Client: The target is a DUF2969 domain-containing protein from Vagococcus: MKKNKSVEVELNEVTVQRNGEMVTIYQLTSGKTVIGEITELSENKFQVSSGTSFNLFTKSIDSGCEELLRYWNLTN

The starting nanobody, numbered sequentially along its chain, is: QVQLVESGGGLVQAGGSLRLSCAASGRTSSIYVMAWFRQAPGKEREFVAAVSRLSITSYADSVKGRFTISRDNAKNTVFLQMNSLKPEDTAVYYCAAGNELGSPSLERNYDYWGQGTQVTVSS

Backbone model:
Amino acid sequence: MKKNKSVEVELNEVTVQRNGEMVTIYQLTSGKTVIGEITELSENKFQVSSGTSFNLFTKSIDSGCEELLRYWNLTN
Amino acid sequence: QVQLVESGGGLVQAGGSLRLSCAASGRTSSIYVMAWFRQAPGKEREFVAAVSRLSITSYADSVKGRFTISRDNAKNTVFLQMNSLKPEDTAVYYCAAGNELGSPSLERNYDYWGQGTQVTVSS
């Protein structure tokens, strides 16, 4: 399924160290463009962000991806 | 209530390509994510790639740039295009399907599994 612009969306899982703890980050990308990030804060709490102005919490990666895609579609 | 059937495995020389297919049947309306895992002899099964119903993809680092996962939602079929194959890619490849997109690499997030198809890459 390709959109008018042939945009492919990829979820990249990265584990990074922040404040002495390993934190899992899921980066949602379209080609070379970063749509946003989902940061695992705990088992059922994820911080979803895009730039400095879009920020919210979800209980799952799935919900986080849906929120980022909705935000992206409304602003691009 | 979902059956997954893999096909497309075989023997190929290093540097070659193979395309795997996995068809889902049964109560497929609940399937949100489909994925490929693989297990080499004597090793634990490992994540390869996943794709959601919305075409969100994920790849293990070891296959990025060489493998491409794609999905035909109308046919409930997932494909794995494997290029630039290496002997290290030799494994049984398993198709898996789940009801939601959790961490793509966690086997427990996938409710349905196929029986696997052998891929052998010779030097």

Consultant: All structures and binding outcomes here are computer predictions, not measurements.

Client: The first trial is L54H, in the binder's CDR2. What happens?

Consultant: Predicted binding is weaker, so the starting design remains the parent sequence, on which new swaps are made. L54 has no consistent target contact and the variant cannot be placed reliably, so the contacts don't explain the loss.

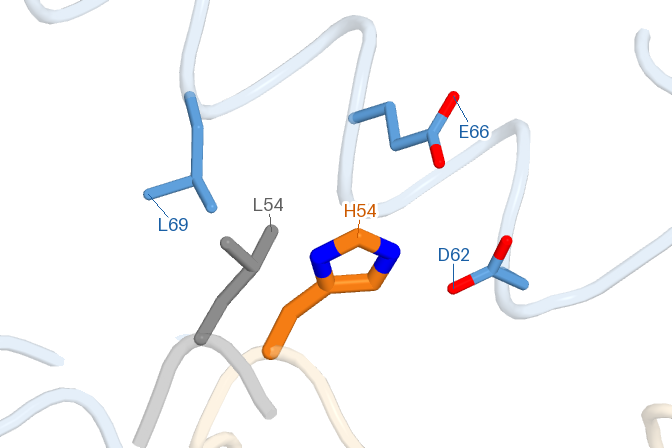
L54H near target D62, E66 and L69, with the old side chain gray, the new one orange and target residues blue. Only one of the repeated predictions is pictured each time, with dashes for its possible hydrogen bonds; the text follows the consensus of the predictions, so the two can differ.

Client: And S58Y, further along CDR2?

Consultant: The predicted effect is negative. S58 hydrogen-bonds to the backbone of L11, on a target strand, whereas the tyrosine variant has no clear binding position. A large ring probably cannot put its hydroxyl where serine does.

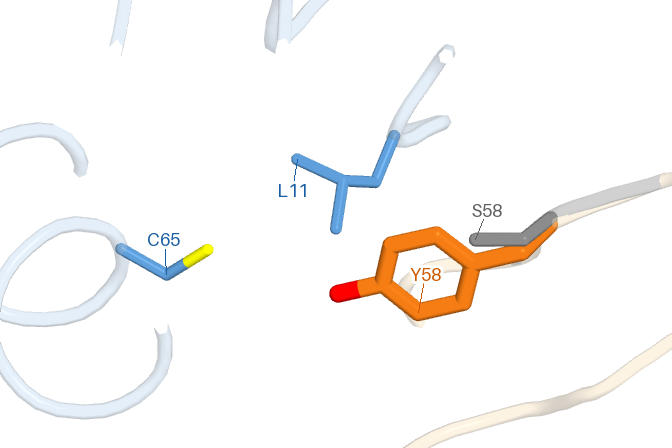
S58Y laid onto the parent's pose, with target L11 and C65.

Client: What about R53K, also in CDR2?

Consultant: Predicted binding is essentially unchanged, and R53 stays. Both side chains are positive, and neither keeps in contact with the target.

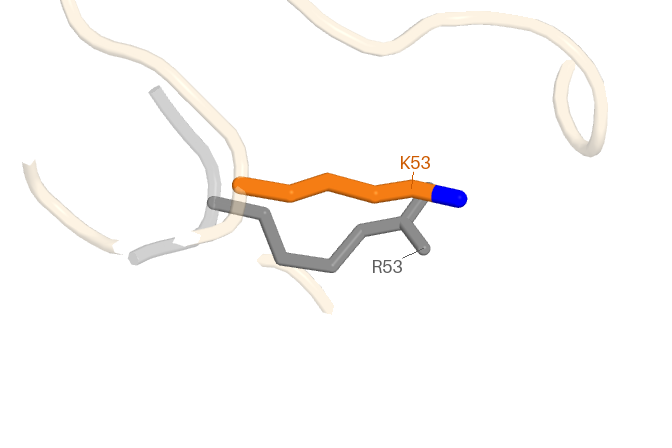
R53K, with no target residue close enough to draw.

Client: How does I56W in CDR2 fare with G102F and P104K in CDR3?

Consultant: Predicted binding is reduced. In the parent, I56 nestles among the target's hydrophobic V9, L11, C65 and L69, while G102 grazes target I61 and P104 grazes L11, E13 and Y26. The variant's placement is uncertain. Tryptophan may overfill the hydrophobic patch, but any of the swaps could be responsible.

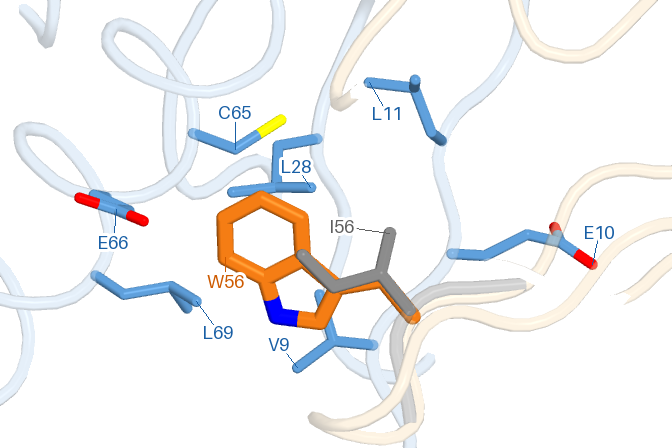
I56W laid onto the parent's pose, with target residues including V9, L11, C65 and L69.

Client: What does E100R in CDR3 do?

Consultant: Predicted binding is stronger, and this becomes the parent sequence. E100 puts a negative charge near the target's negative D62. Arginine only brushes D62, so the gain probably comes from relieving repulsion; no salt bridge appears.

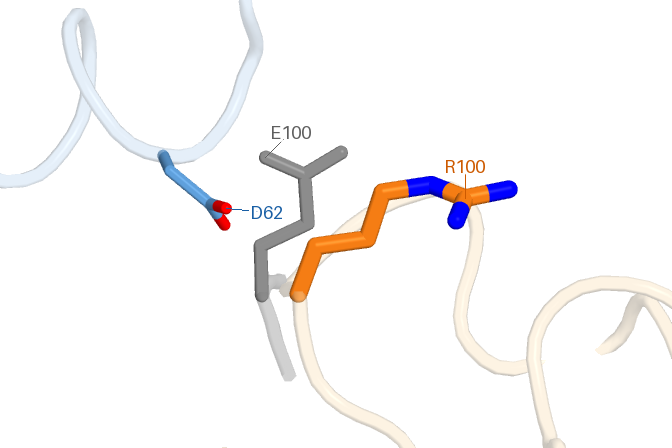
E100R beside target D62.

Client: Next is S55Q in CDR2 with S103M in CDR3.

Consultant: Predicted binding is much weaker. S55 only skims target V9, but S103 hydrogen-bonds to target E13 and rests against Y26. Methionine lacks the hydroxyl for that bond, a plausible cost, though the swaps are not separated and the variant has no dependable placement.

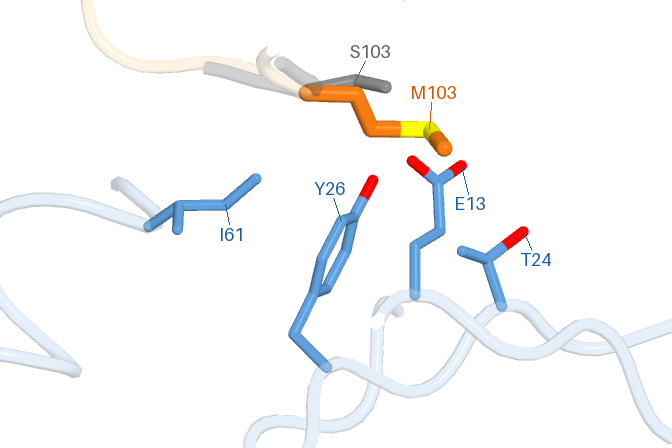
S103M laid onto the parent's pose, with target E13, T24, Y26 and I61.

Client: And T57D in CDR2 with S103P?

Consultant: The predicted effect is strongly negative. T57 pairs its backbone with target V9 and L11, as neighboring strands do, and makes a further hydrogen bond to V9's backbone. The variant's contacts are unclear. Aspartate may be repelled by this acidic strand, while proline removes the S103 hydroxyl and constrains CDR3.

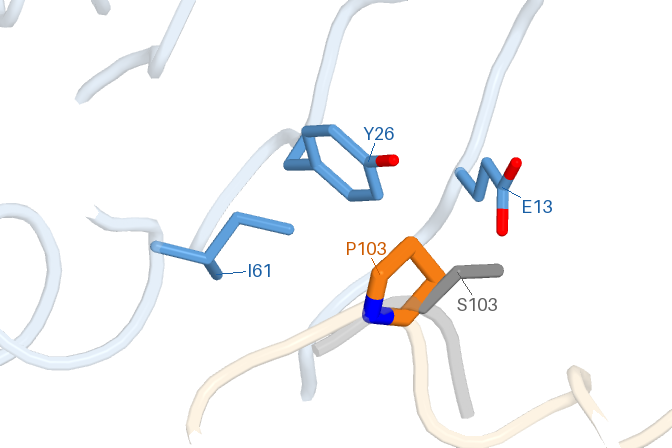
S103P laid onto the parent's pose, with target E13, Y26 and I61.

Client: What about L54F alone?

Consultant: Predicted binding is greatly reduced. In this parent, L54 lightly touches E66 and L69 on the target's helix. A rigid ring may fit poorly there, but with no trustworthy pose for the variant, that is a guess.

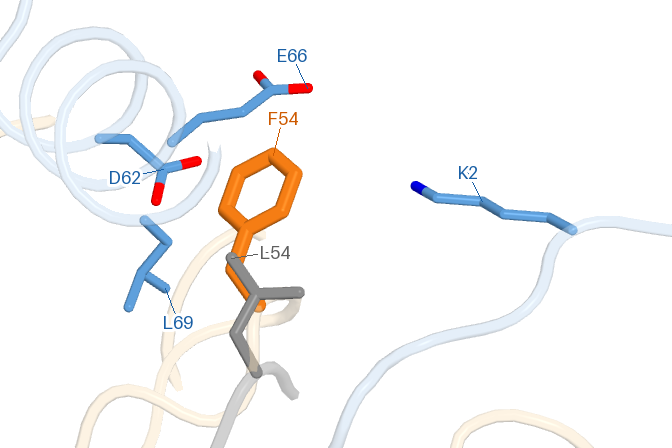
L54F with target K2, D62, E66 and L69.

Client: How about I56Y and S58Q together in CDR2?

Consultant: Predicted binding is far weaker. I56 lies against target V9, L11, L28, C65 and L69, spanning strands and helix, and S58 bonds to the L11 backbone. The variant finds no settled position. As in the earlier trials at these sites, larger side chains may not fit, though neither swap is isolated.

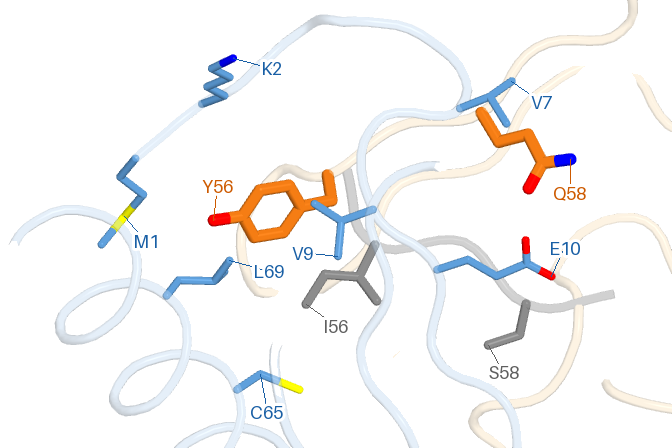
I56Y and S58Q with target residues including V9, E10, C65 and L69.

Client: What does Y32G do, over in CDR1?

Consultant: Predicted binding is improved, and the swap joins the parent sequence. Y32 leans on target D62, while glycine has no lasting contact. However, binder R100 now packs against D62 and binder L101 against target L11, suggesting that removing the ring lets CDR3 settle closer.

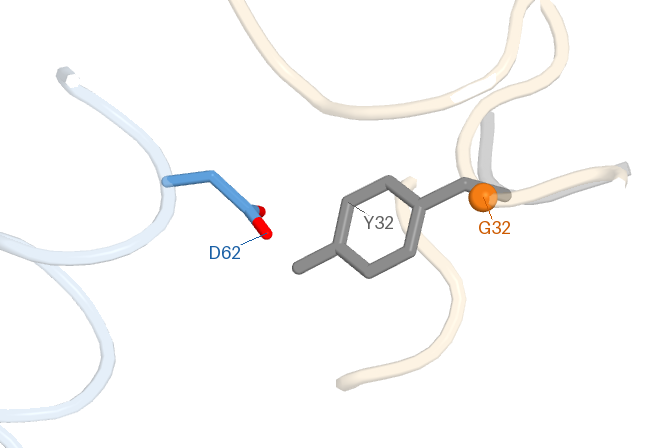
Y32G near target D62.

Client: Then T57M and S58F in CDR2, with P104M in CDR3?

Consultant: There is a large negative effect on predicted binding. The parent holds the target strand through hydrogen bonds from T57 and S58, with P104 resting on target L11. The variant cannot be positioned with confidence. Losing the serine hydroxyl or proline's rigidity could each matter.

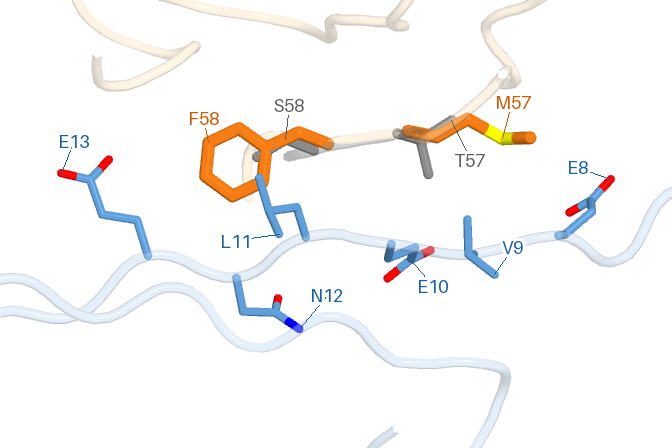
T57M and S58F along target residues E8 to E13.

Client: And S55P with T57F, both in CDR2?

Consultant: The predicted effect is positive, so both are carried forward. P55 skims target V9 just as serine does. F57 keeps the backbone bonds to V9 and L11 and adds packing against target E8, while binder S105 gains a hydrogen bond to target E13. The ring may add useful surface and proline may steady the loop, but their contributions cannot be separated.

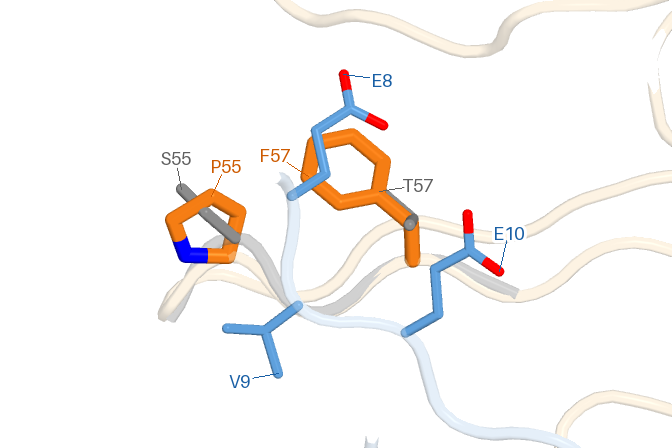
T57F and S55P beside target E8, V9 and E10.

Client: What comes of F57L with S103E?

Consultant: Predicted binding is sharply reduced. L57 keeps the backbone pairing and lies against target E8 and E10, and binder I56 gains contact with V9, so CDR2 looks intact. In CDR3, the packing of S103 against target Y26 gives way to a negative charge near target E13, and S105 loses its bond to E13. Repulsion is the likelier cause, though it is not tested alone.

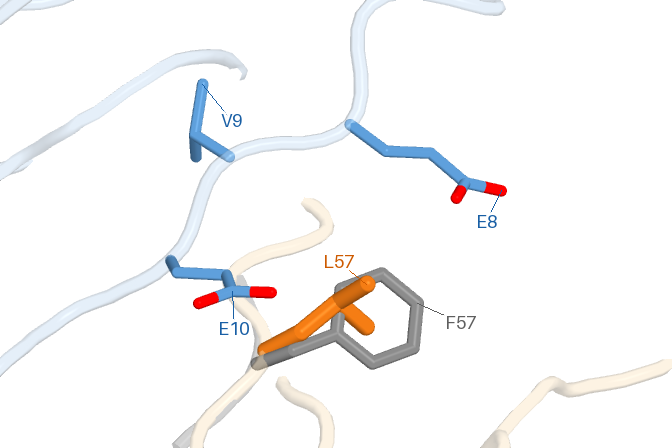
F57L beside target E8, V9 and E10.

Client: Suppose CDR3 takes S103D, P104L and S105R together.

Consultant: Predicted binding is much weaker. In the parent, these positions meet target Y26, L11 and E13 respectively; the variant has no reliable arrangement. Aspartate may again put an acid too near E13, and losing proline may loosen the loop. Arginine's own effect is hidden.

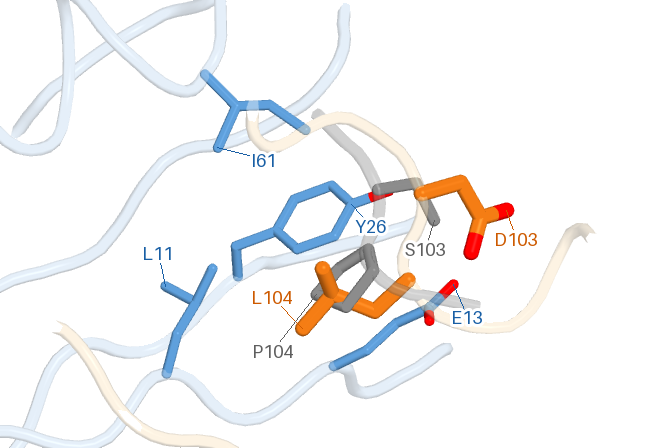
S103D and P104L with target L11, E13, Y26 and I61.

Client: What about R53A and L54H in CDR2, with S105K in CDR3?

Consultant: Predicted binding is stronger, making this the parent sequence. Position 53 has no stable contact before or after, and position 54 shifts its packing from target E66 to L69. K105 replaces a hydrogen bond to target E13 with packing and a salt bridge, and binder L101 gains a backbone hydrogen bond to target D62. The charge pair is an appealing explanation, particularly as L54H alone is unfavorable in the starting design, but no single swap can take the credit.

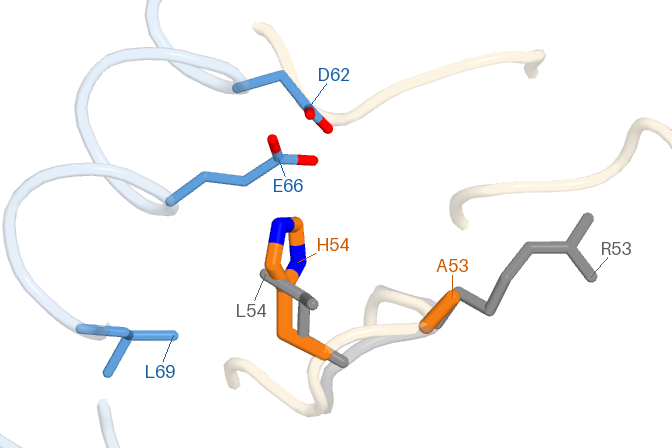
L54H and R53A with target D62, E66 and L69.

Client: How does L101Y in CDR3 fare?

Consultant: The predicted effect is negative. Tyrosine keeps leucine's packing against target L11 and D62 and its backbone pairing with D62, and also reaches C65. Yet the additional hydrogen bond to D62 disappears, as does binder R100's packing there. The bigger ring may nudge the loop out of place.

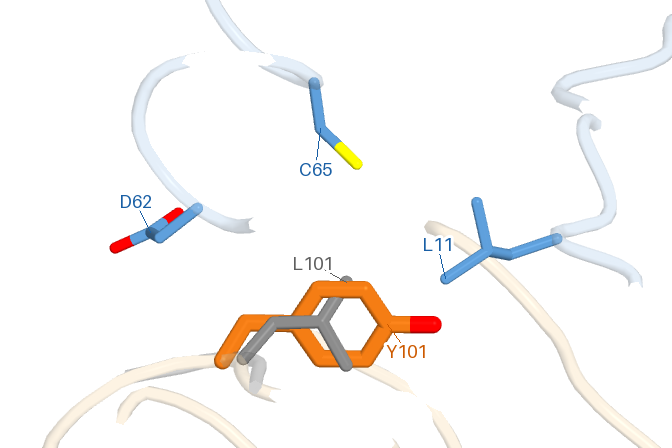
L101Y with target L11, D62 and C65.

Client: And P104W in the same loop?

Consultant: Predicted binding is far weaker. Either residue rests on target L11, but with tryptophan, binder L101 loses its hydrogen bonds to D62 and S103 comes away from Y26. New contacts from binder H54 to target E66 and from I56 to V9 don't compensate. Proline probably holds CDR3 in a shape that serves its neighbors.

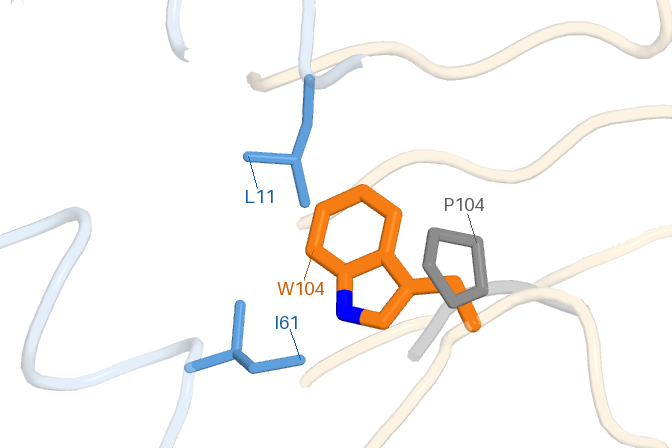
P104W with target L11 and I61.

Client: What if H54L and P55S restore those starting CDR2 residues?

Consultant: Predicted binding is reduced. Position 54 moves from target L69 back to E66, and position 55 still only grazes V9. Binder I56 loses its contact with target E10, and L101 loses a hydrogen bond to D62. Histidine, proline or both seem to help seat the loops in this parent, so a swap's effect may depend on its surroundings.

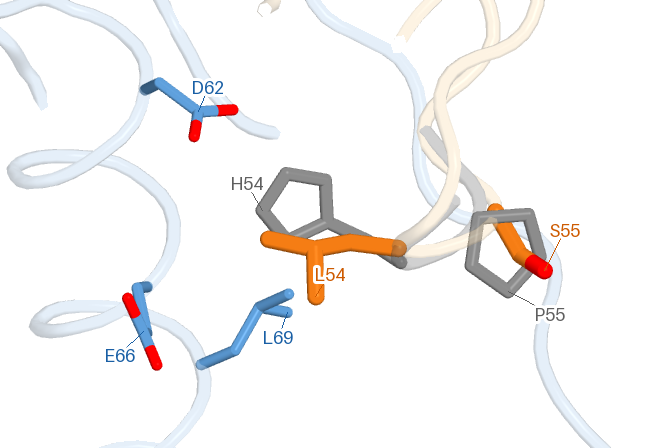
H54L and P55S with target D62, E66 and L69.

Client: What does F57Y in CDR2 do?

Consultant: Predicted binding is about the same, so F57 stays. Both rings lie against target E8 with the backbone paired to V9 and L11, and the hydroxyl seems to add little.

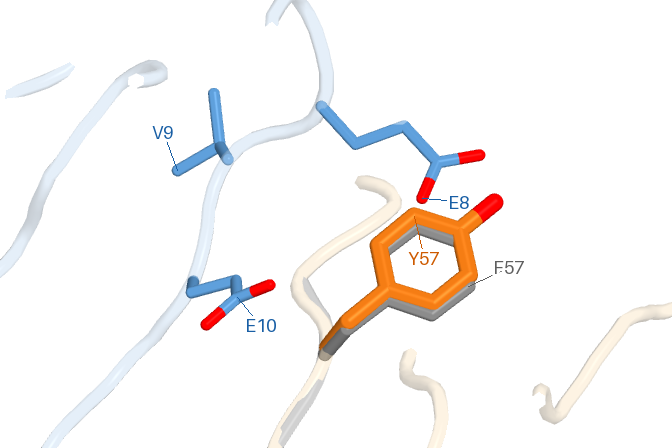
F57Y beside target E8, V9 and E10.

Client: Which design comes out best overall?

Consultant: The one carrying Y32G, R53A, L54H, S55P, T57F, E100R and S105K. Its predicted binding is far stronger than the starting design's, and its interface is modelled with confidence. Its sequence is: QVQLVESGGGLVQAGGSLRLSCAASGRTSSIGVMAWFRQAPGKEREFVAAVSAHPIFSYADSVKGRFTISRDNAKNTVFLQMNSLKPEDTAVYYCAAGNRLGSPKLERNYDYWGQGTQVTVSS

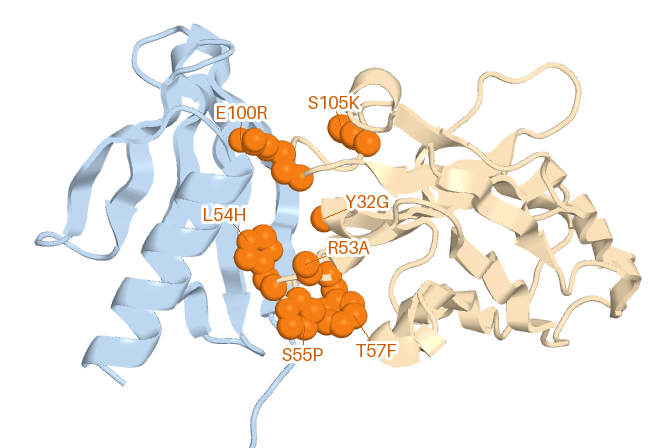
The whole final complex, with the target pale blue, the binder pale orange and side chains that differ from the start as orange spheres.

Client: So what does this target want from a binder?

Consultant: The predictions favor a CDR2 that pairs with the target's strand at V9 and L11. That means an aromatic residue at binder position 57 against target E8, a small serine at 58 bonding to the L11 backbone, and isoleucine at 56 in the hydrophobic patch between strands and helix. Binder H54, favored together with P55, meets target L69, and framework K64 hydrogen-bonds to target N12.

In CDR3, they favor positive side chains facing the target's acids, with R100 at D62 and K105 at E13. Between them, binder L101 holds L11 and D62, S103 meets E13 and Y26, and P104 rests on L11. Glycine at binder position 32 appears to give this loop room.

They disfavor acidic side chains near target D62 or E13, and large aromatics at binder positions 54, 58, 101 and 104. Bulk at 56 and replacing S103 also look risky, though that evidence comes only from combined swaps.